Mutations in a nanobody against an Acinetobacter pentapeptide repeat protein

The target was a pentapeptide repeat-containing protein from an unclassified Acinetobacter, or possibly one domain of it.

Target sequence: MTQNHEIKNRWTGEVLFTCEIPEGMESGMIARHVAEAAIAADANLRDANLRGADLYDADLRDADLYDADLRDADLRGANLRGANLRGAN

Starting nanobody (VHH), numbered sequentially along the chain: QVQLQESGGGLVQAGGSLRLSCKASGIDFSKSVMTWYRQAPGKERELVALITNGGVTATVDSVKGRFTISRDNVQNTVYLEMNNLKPEDTAVYYCNAKESGERPGYWGQGTQVTVSS

A model of the two together, with the target as the first chain:
């Protein structure tokens, strides 16, 4: 059974992006793959709640993460070329 | 040299089904995000569905529940299974590949899907 996964606005809880996770994906990989899917879809990730997200080695190029909540996120090895991180914490 | 070849388009009656294929060569397919776009006459090209290298999928609301994207990393092919087709699905469908670490992506030539009422 596939699982729906959502990225939500940090302030309002509004759903910014929804995707389906294949069976068998390890929980530690989910956040990276969801974020990459959202960026590939050109989803609006301004104000995204990514607190605690495991984004190790994630491809986040050109992402618009203005005011995103990245507290406690793991961004080691992530590719942030061209990303907008203004206001993100 | 990157090549993306779409196939499987055609004419179908409303309510029918088609499966589109896009075979890729010249890229590291297993690390690529594969996306289907479509463009109807007089309209902007729009995203239909995507699948990441890890198998995460997203589909646009207008086709959710009717279209399914999948990939075969052995055959270097991405598929779009289209069910319950409607006349508004009529468009040229394009395959796009974004290799990890690379922008912009690569585009196929497109395949026509025509849905008659």
């Amino acid at each position: 059974m596939t699982q729906n996964h959502e990225i939500k606005n940090r302030w309002t809880g509004e759903v910014l992006f929804t995707c389906e996770i294949p069976e068998g994906m390890e929980s530690g990989m989910i956040a990276r793959h969801v974020a990459e899917a959202a960026i590939a879809a050109d989803a609006n990730l301004r104000d995204a709640n990514l607190r605690g997200a495991d984004l190790y080695d994630a491809d986040l190029r050109d992402a618009d993460l203005y005011d995103a909540d990245l507290r406690d996120a793991d961004l080691r090895g992530a590719n942030l070329r061209g990303a907008n991180l203004r206001g993100a914490n | 040299q990157v090549q993306l070849q779409e196939s499987g388009g055609g004419l179908v009656q409303a309510g029918g089904s088609l499966r589109l294929s896009c075979k890729a060569s010249g890229i590291d397919f297993s690390k690529s995000v594969m996306t289907w776009y479509r463009q109807a006459p007089g309209k902007e090209r729009e995203l239909v569905a995507l699948i990441t290298n890890g198998g995460v999928t997203a589909t646009v609301d207008s086709v959710k529940g009717r279209f399914t994207i999948s990939r075969d990393n052995v055959q270097n092919t991405v598929y779009l299974e289209m069910n319950n087709l409607k006349p508004e699905d009529t468009a040229v469908y394009y395959c796009n590949a974004k290799e990890s670490g690379e922008r912009p992506g690569y585009w196929g030539q497109g395949t026509q899907v025509t849905v008659s009422s």

All structures and outcomes below are computed predictions that have not been verified by measurement.

Design 1. Relative to the starting nanobody, mutating Gly101 to Glu in CDR3 greatly weakened the predicted association with the target. Gly101 had only grazed target Asp59 and Arg61. The variant could not be placed reliably on the target, so there were no new contacts to interpret. The loop may have needed glycine's small size or backbone freedom. The starting nanobody remained the running best.

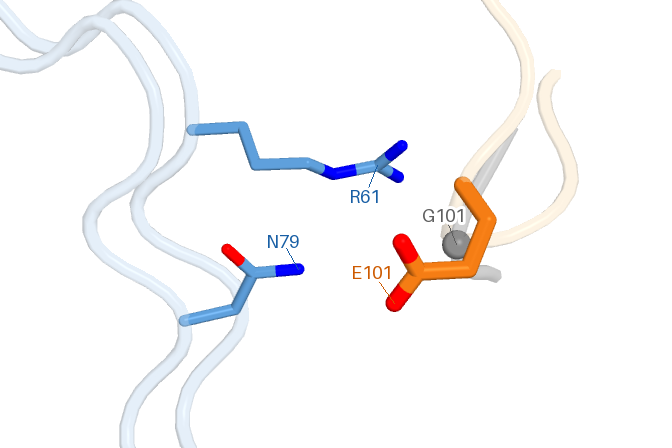
Gly101 to Glu, overlaid on the earlier pose near target Arg61 and Asn79, with the old side chain gray, the new one orange and target residues blue. Only one of the repeated predictions is pictured each time, with dashes for its possible hydrogen bonds; the text follows the consensus of the predictions, so the two can differ.

Design 2. Gly54 to Ala, in CDR2, was predicted to be favorable for binding. Glycine had brushed target Pro22, Met25 and His33, whereas alanine rested against His33. Nearby, binder Val56 traded target Met25 and His33 for Ala37, and binder Leu50 lost its contact with that alanine. The added methyl group probably gave the histidine ring a small nonpolar surface to lean on. This design became the running best.

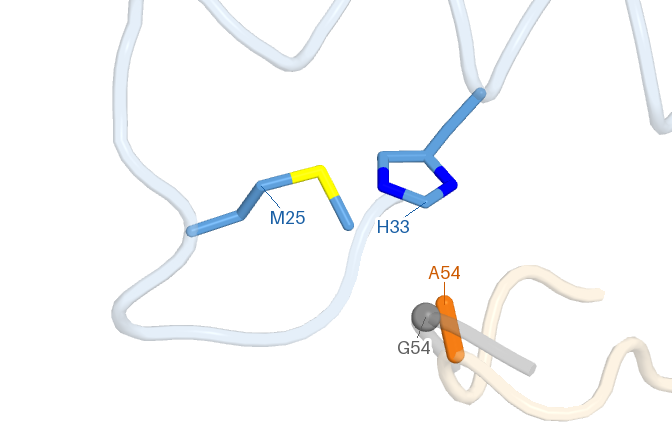
Gly54 to Ala, with target Met25 and His33.

Design 3. When Ala54 to Gly was applied with the CDR3 mutations Ser100 to Lys and Glu102 to Arg, predicted binding went down. Gly54 gave up the packing against target His33. Ser100's backbone hydrogen bond to target Arg61 was lost, and Lys100 instead lay against target Asp59 and bonded to the backbone of Asp57. Residue 102 hardly reached Arg61 in either form. Undoing the previous gain could account for the decline, so the effect of the new positive charges was unresolved. None of the mutations was kept.

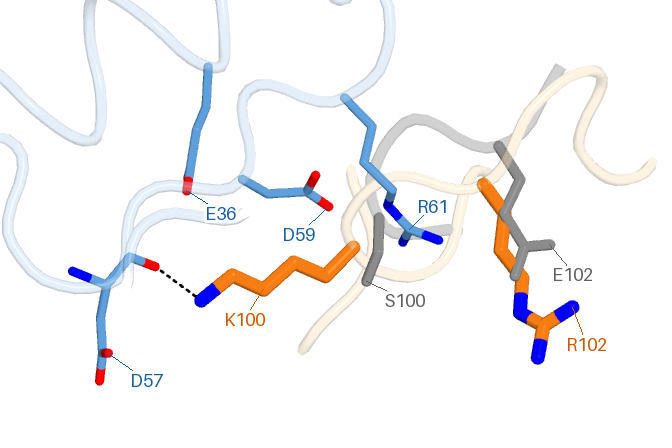
Ser100 to Lys and Glu102 to Arg, with target Glu36, Asp57, Asp59 and Arg61.

Design 4. The variant carrying Gly55 to Phe in CDR2 and Ser100 to Tyr in CDR3 was predicted to bind the target better. Gly55 had skimmed target Glu20 and Pro22, while Phe55 packed against Pro22, a common pairing of an aromatic ring with proline. Tyr100 kept serine's backbone hydrogen bond to target Arg61. Binder Arg103 gained a salt bridge with target Asp62, and binder Val56 lost target Ala37. The proline contact was a plausible source of the gain, though neither mutation was tested alone. Both entered the running best.

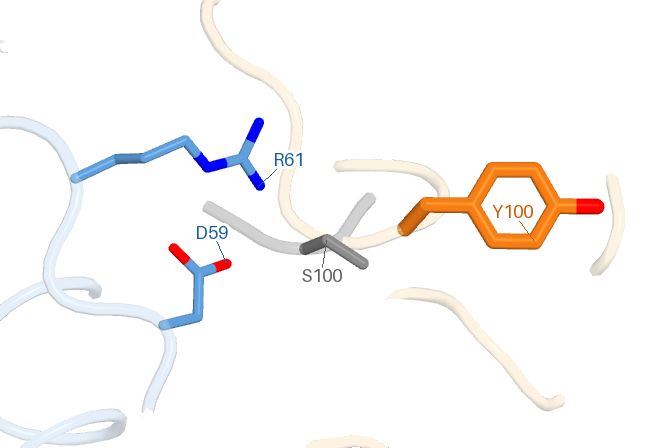
Ser100 to Tyr, with target Asp59 and Arg61.

Design 5. Relative to the running best, Thr52 to Asn in CDR2 made the nanobody a poorer predicted binder. Threonine had packed against Ala37 on the target helix, but asparagine made only a glancing contact with target His33. The two side chains are similar in size, so the loss probably came from replacing a branched, methyl-bearing group with a polar amide beside a nonpolar spot. Thr52 stayed.

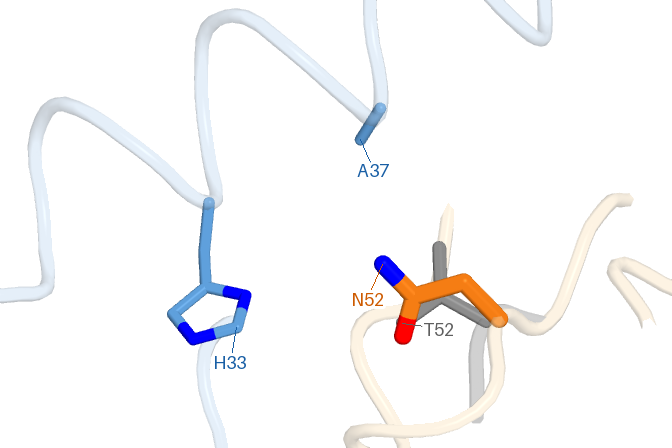
Thr52 to Asn, with target His33 and Ala37.

Design 6. Val33 to Pro in CDR1, together with Arg103 to Met in CDR3, weakened the modelled association relative to the running best. Arg103 had formed salt bridges with target Asp42 and Asp62 and a hydrogen bond to the backbone of Ile39. Uncharged methionine found no lasting partner. Pro33 packed against target Ala40, which valine had only grazed. Binder Tyr37 also gained a hydrogen bond to target Asp42, and binder Leu50 and Val56 reached target Ala37. Losing the arginine network may have outweighed these additions, although proline could have carried its own cost. Both mutations were dropped.

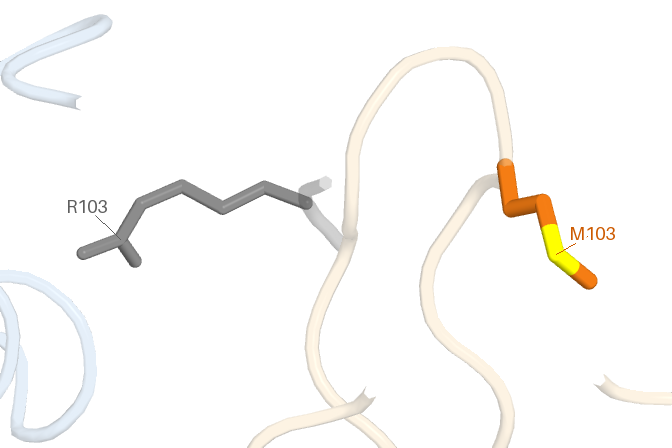
Arg103 to Met, with the old binder overlaid on the new pose and no target residue near enough to draw.

Design 7. The combination of Val33 to Thr, Ala54 to Gly and Phe55 to Val was computed to be unfavorable for binding. Binder residue 33 remained at the edge of contact with target Ala40. The two smaller CDR2 residues lost their packing, Gly54 against target His33 and Val55 against target Pro22. Binder Val56 regained target Ala37, which apparently did not make up for the lost surface. The running best was unchanged.

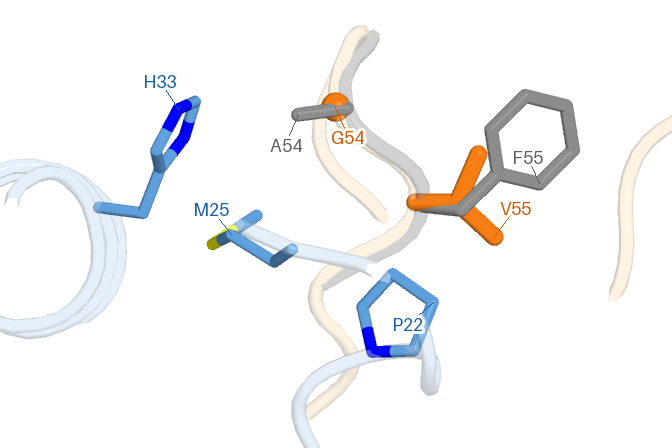
Ala54 to Gly and Phe55 to Val, with target Pro22, Met25 and His33.

Design 8. With Ala54 to Asn, Val56 to Ile and Tyr100 to Ile applied, expected binding fell. Asn54 added a hydrogen bond to target His33, and Ile56 extended valine's patch of target Cys19, Ile21 and His33 to include Met25 and Val34. Ile100 kept the backbone bond to target Arg61 and packed against Glu36 and Asp59. Target Ala40 gained contacts with binder Val33 and Lys98 but lost Leu50, and binder Arg103 lost its bridge to target Asp62. With so much gained, the contacts did not readily explain the decline. The design was set aside.

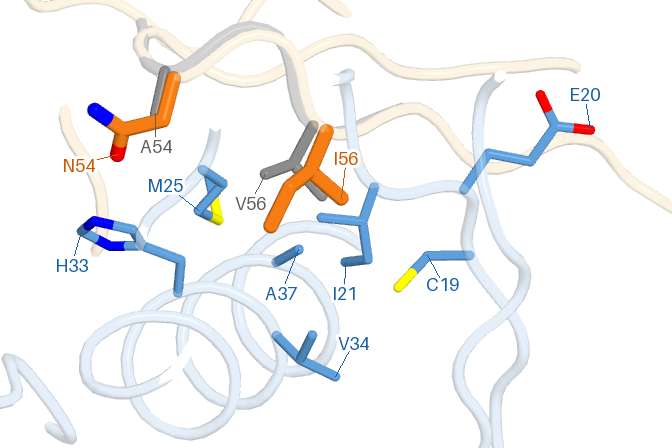
Val56 to Ile and Ala54 to Asn, with target residues including Cys19, Ile21, Met25, His33 and Val34.

Design 9. The Val33 to Trp and Ala54 to Gln variant was predicted to bind worse than the running best. Trp33 reached Glu36 and Ala40 on the target helix, and Gln54 still lay against target His33. However, binder Thr52 left target Ala37, binder Tyr100 lost its bond to target Arg61, and binder Arg103 lost target Asp62. The bulkier side chains may have pushed CDR2 and CDR3 out of position. Neither was kept.

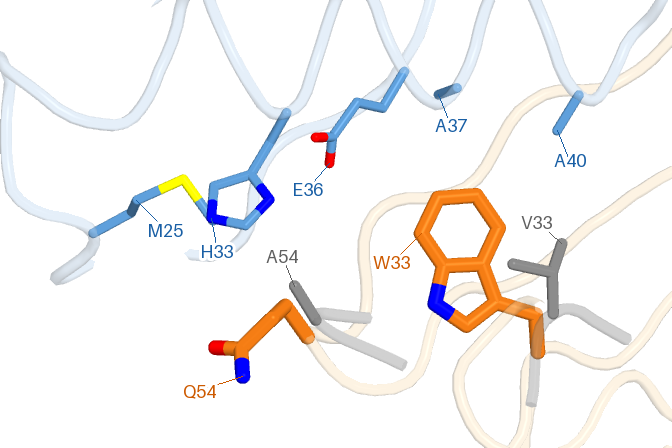
Ala54 to Gln and Val33 to Trp, with target Met25, His33, Glu36, Ala37 and Ala40.

Design 10. Leu50 to Ile and Ala58 to Ile, both in CDR2, gave a poorer predicted binder than the running best. Ile50 covered target Ala40 and Ala41 as leucine had, and Ile58 added target Ala37 to alanine's contacts with Phe17 and Cys19. Binder Val56 also reached that Ala37, but framework Leu47 lost target Ala41 and binder Arg103 lost target Asp62. Nonpolar chemistry was preserved, which suggested a problem of shape at one or both positions. The pair was discarded.

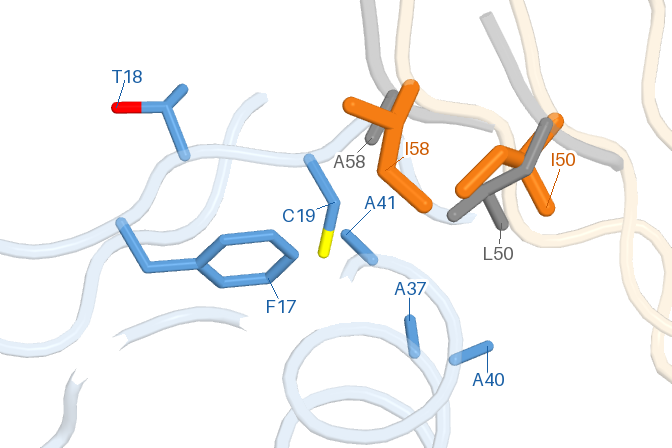
Ala58 to Ile and Leu50 to Ile, with target Phe17, Cys19, Ala37, Ala40 and Ala41.

Design 11. Relative to the running best, Phe55 to Leu with Tyr100 to Phe did not appreciably alter the predicted association. Leu55 still packed against target Pro22, and Phe100 retained the backbone hydrogen bond to target Arg61. This suggested that a sizeable aliphatic group could cover the proline as well as a ring did, and that the tyrosine hydroxyl added little. The running best kept Phe55 and Tyr100.

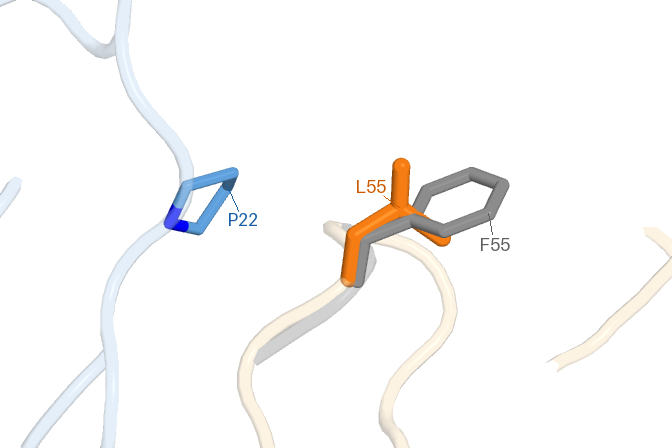
Phe55 to Leu, with target Pro22.

Design 12. Gly101 to Pro in CDR3 was modelled as unfavorable for binding. Glycine had only brushed target Arg61, while proline made a backbone hydrogen bond to it. Binder Tyr100 lost its own bond to that arginine and settled against target Asp59, and binder Arg103 lost target Ile39 and Asp42. Proline's restricted backbone probably reshaped the loop at its neighbors' expense. As with glutamate in design 1, the result pointed to a need for glycine, which was retained.

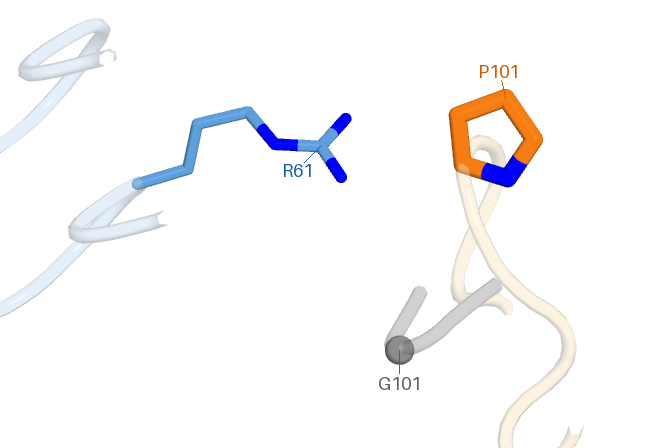
Gly101 to Pro beside target Arg61, with the old binder overlaid on the new pose.

Design 13. When Val33 to Thr was applied alone, predicted binding stayed about flat. These similarly shaped CDR1 side chains both made only marginal contact with target Ala40, so exchanging a methyl for a hydroxyl had little to disturb. By inference, the decline in design 7 came from its CDR2 mutations. The running best stayed as it was.

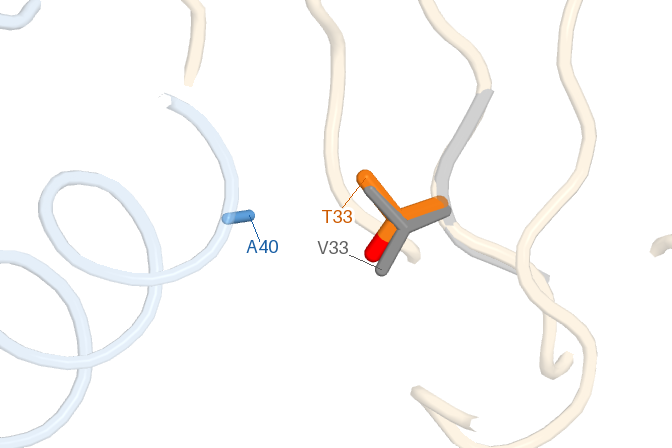
Val33 to Thr, with target Ala40.

Design 14. The variant with Leu50 to Lys, Gly101 to Trp and Arg103 to Asn was predicted to bind far worse. No dependable bound arrangement emerged, leaving only the old contacts as a guide. Lysine put a charge where leucine had covered target Ala40 and Ala41, tryptophan added bulk near target Arg61, and asparagine lacked the reach and charge that had engaged target Asp42 and Asp62. Any of these could have contributed, and all were dropped.

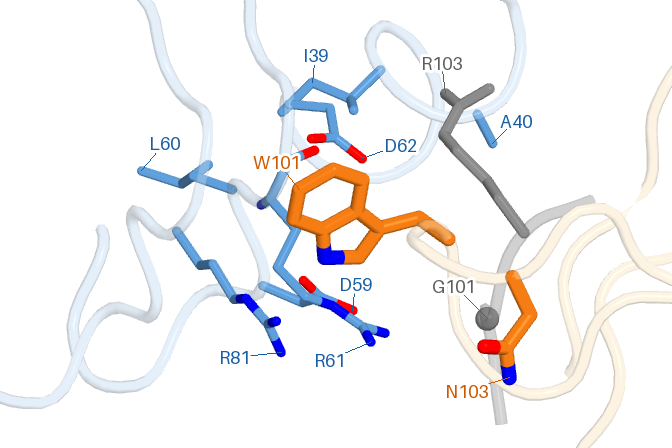
Gly101 to Trp and Arg103 to Asn, overlaid on the earlier pose, with target residues including Ile39, Asp59, Arg61 and Asp62.

Design 15. Relative to the running best, Ala58 to Arg made the nanobody a much poorer predicted binder. Alanine had sat against Phe17 and Cys19 on the target strand. Arginine kept Phe17 and hydrogen-bonded to the backbone of target Thr18, but lost Cys19. Fitting a long, charged side chain into this nonpolar site probably cost much more than the hydrogen bond returned. The mutation was not kept.

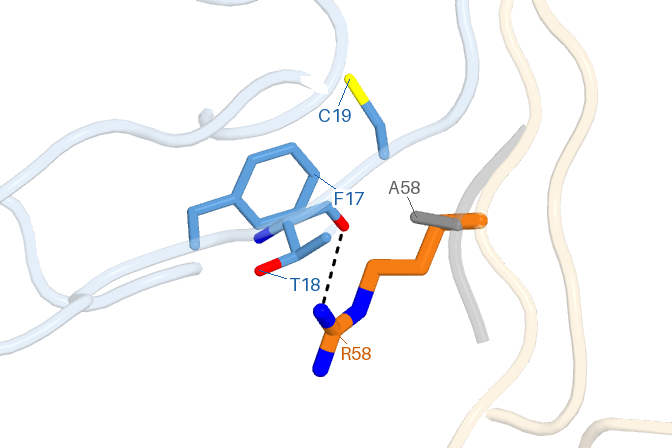
Ala58 to Arg, with target Phe17, Thr18 and Cys19.

Design 16. Val33 to Thr, Asn53 to Tyr and Ala58 to Val together strengthened the predicted association relative to the running best. In CDR2, Asn53 had made no consistent contact, whereas Tyr53 packed against target His33 and hydrogen-bonded to target Glu36, a pairing suited to a ring tipped with a hydroxyl. Val58 kept target Phe17 but not Cys19, and Thr33 stayed marginal beside target Ala40. Binder Val56 regained target Ala37, while binder Arg103 lost target Asp62. Tyr53 offered a plausible explanation, but its effect was not separated from that of the others. All three mutations entered the running best.

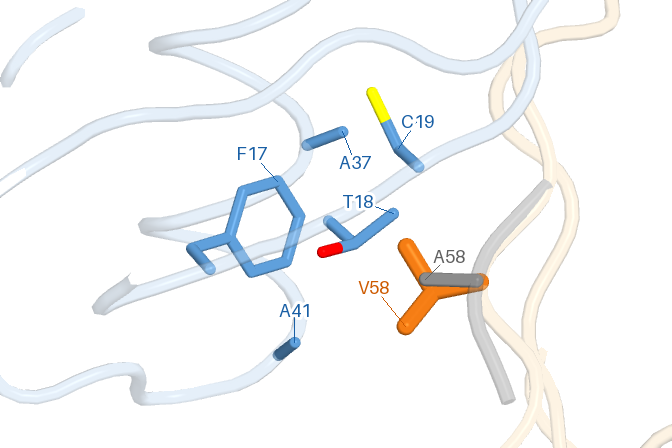
Ala58 to Val, with target Phe17, Thr18, Cys19, Ala37 and Ala41.

Design 17. The CDR2 set of Tyr53 to Trp, Ala54 to Asp and Thr57 to Ser was predicted to be strongly unfavorable for binding. Trp53 held neither of tyrosine's target partners, His33 and Glu36. Asp54 packed against and hydrogen-bonded to that histidine, and Ser57 preserved the backbone-to-backbone bond with target Glu20. Binder Thr52 and Val56 both lost target Ala37. The larger ring or the new charge may have unseated the loop from the helix. None was carried forward.

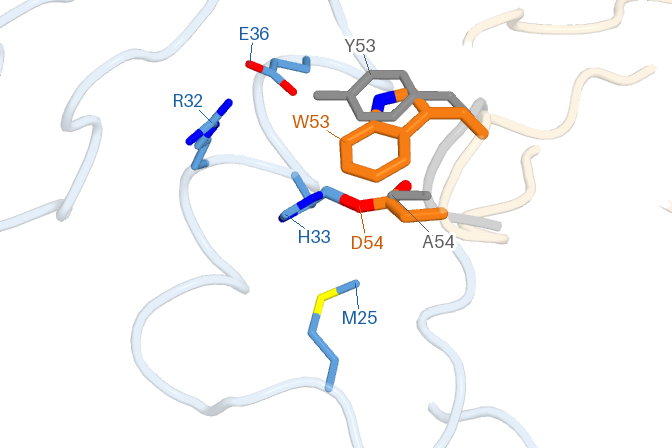
Ala54 to Asp and Tyr53 to Trp, with target Met25, Arg32, His33 and Glu36.

Design 18. When Leu50 to Phe, Phe55 to Arg and Tyr100 to Trp were applied, computed binding dropped sharply. Phe50 added target Ala37 to leucine's Ala40 and Ala41, and Arg55 still lay against target Pro22. Trp100 packed against target Glu36 and Asp59 but lost the backbone bond to Arg61. Binder Val56 and Val58 picked up target His33 and Cys19, respectively. Meanwhile, binder Leu47 lost target Ala41, binder Glu102 lost a salt bridge with target Arg61, and binder Arg103 lost its bond to target Ile39. The larger rings may have displaced these contacts, though no mutation was isolated. The design was discarded.

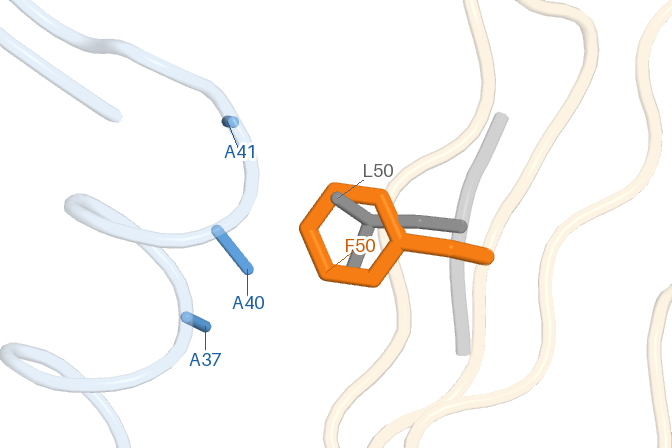
Leu50 to Phe, with target Ala37, Ala40 and Ala41.

Design 16 was the overall best. It had a confidently modelled interface and was predicted to bind far better than the starting nanobody. It carried Val33 to Thr, Asn53 to Tyr, Gly54 to Ala, Gly55 to Phe, Ala58 to Val and Ser100 to Tyr.

Final sequence: QVQLQESGGGLVQAGGSLRLSCKASGIDFSKSTMTWYRQAPGKERELVALITYAFVTVTVDSVKGRFTISRDNVQNTVYLEMNNLKPEDTAVYYCNAKEYGERPGYWGQGTQVTVSS

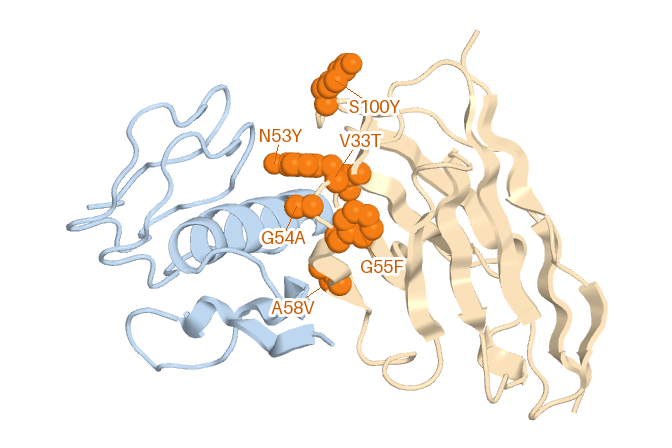
The final complex, with the target pale blue, the binder pale orange and the side chains that differ from the start as orange spheres.

The predictions favored a closely fitted, mostly nonpolar CDR2 against the target's helix and strand. Binder Leu50, Thr52 and framework Leu47 covered the target's Ala37, Ala40 and Ala41. Along the strand, binder Val56 met target Cys19 and Ile21, the backbone of binder residue 57 paired with target Glu20, and a small nonpolar residue at 58, alanine or valine, faced target Phe17. Alanine at binder position 54, against target His33, was the only improvement shown by a single mutation. The best design also had tyrosine at 53 for target His33 and Glu36, and phenylalanine at 55 for target Pro22, where leucine appeared to serve as well.

In CDR3, the predictions favored polar anchors: a backbone hydrogen bond from residue 100 and a salt bridge from Glu102 to target Arg61, glycine at 101, and Arg103 reaching target Asp42 and the Ile39 backbone. The bridge to target Asp62 appeared dispensable, and in CDR1, position 33 accepted valine or threonine.

The predictions argued most directly against replacing binder Gly101, or placing arginine at 58 or asparagine at 52. Designs that removed Arg103, replaced Leu50, enlarged Ala54 or introduced tryptophan also fared worse, though those mutations were only seen in combination. Extra contacts at a mutated residue often failed to improve predicted binding when established contacts were lost elsewhere.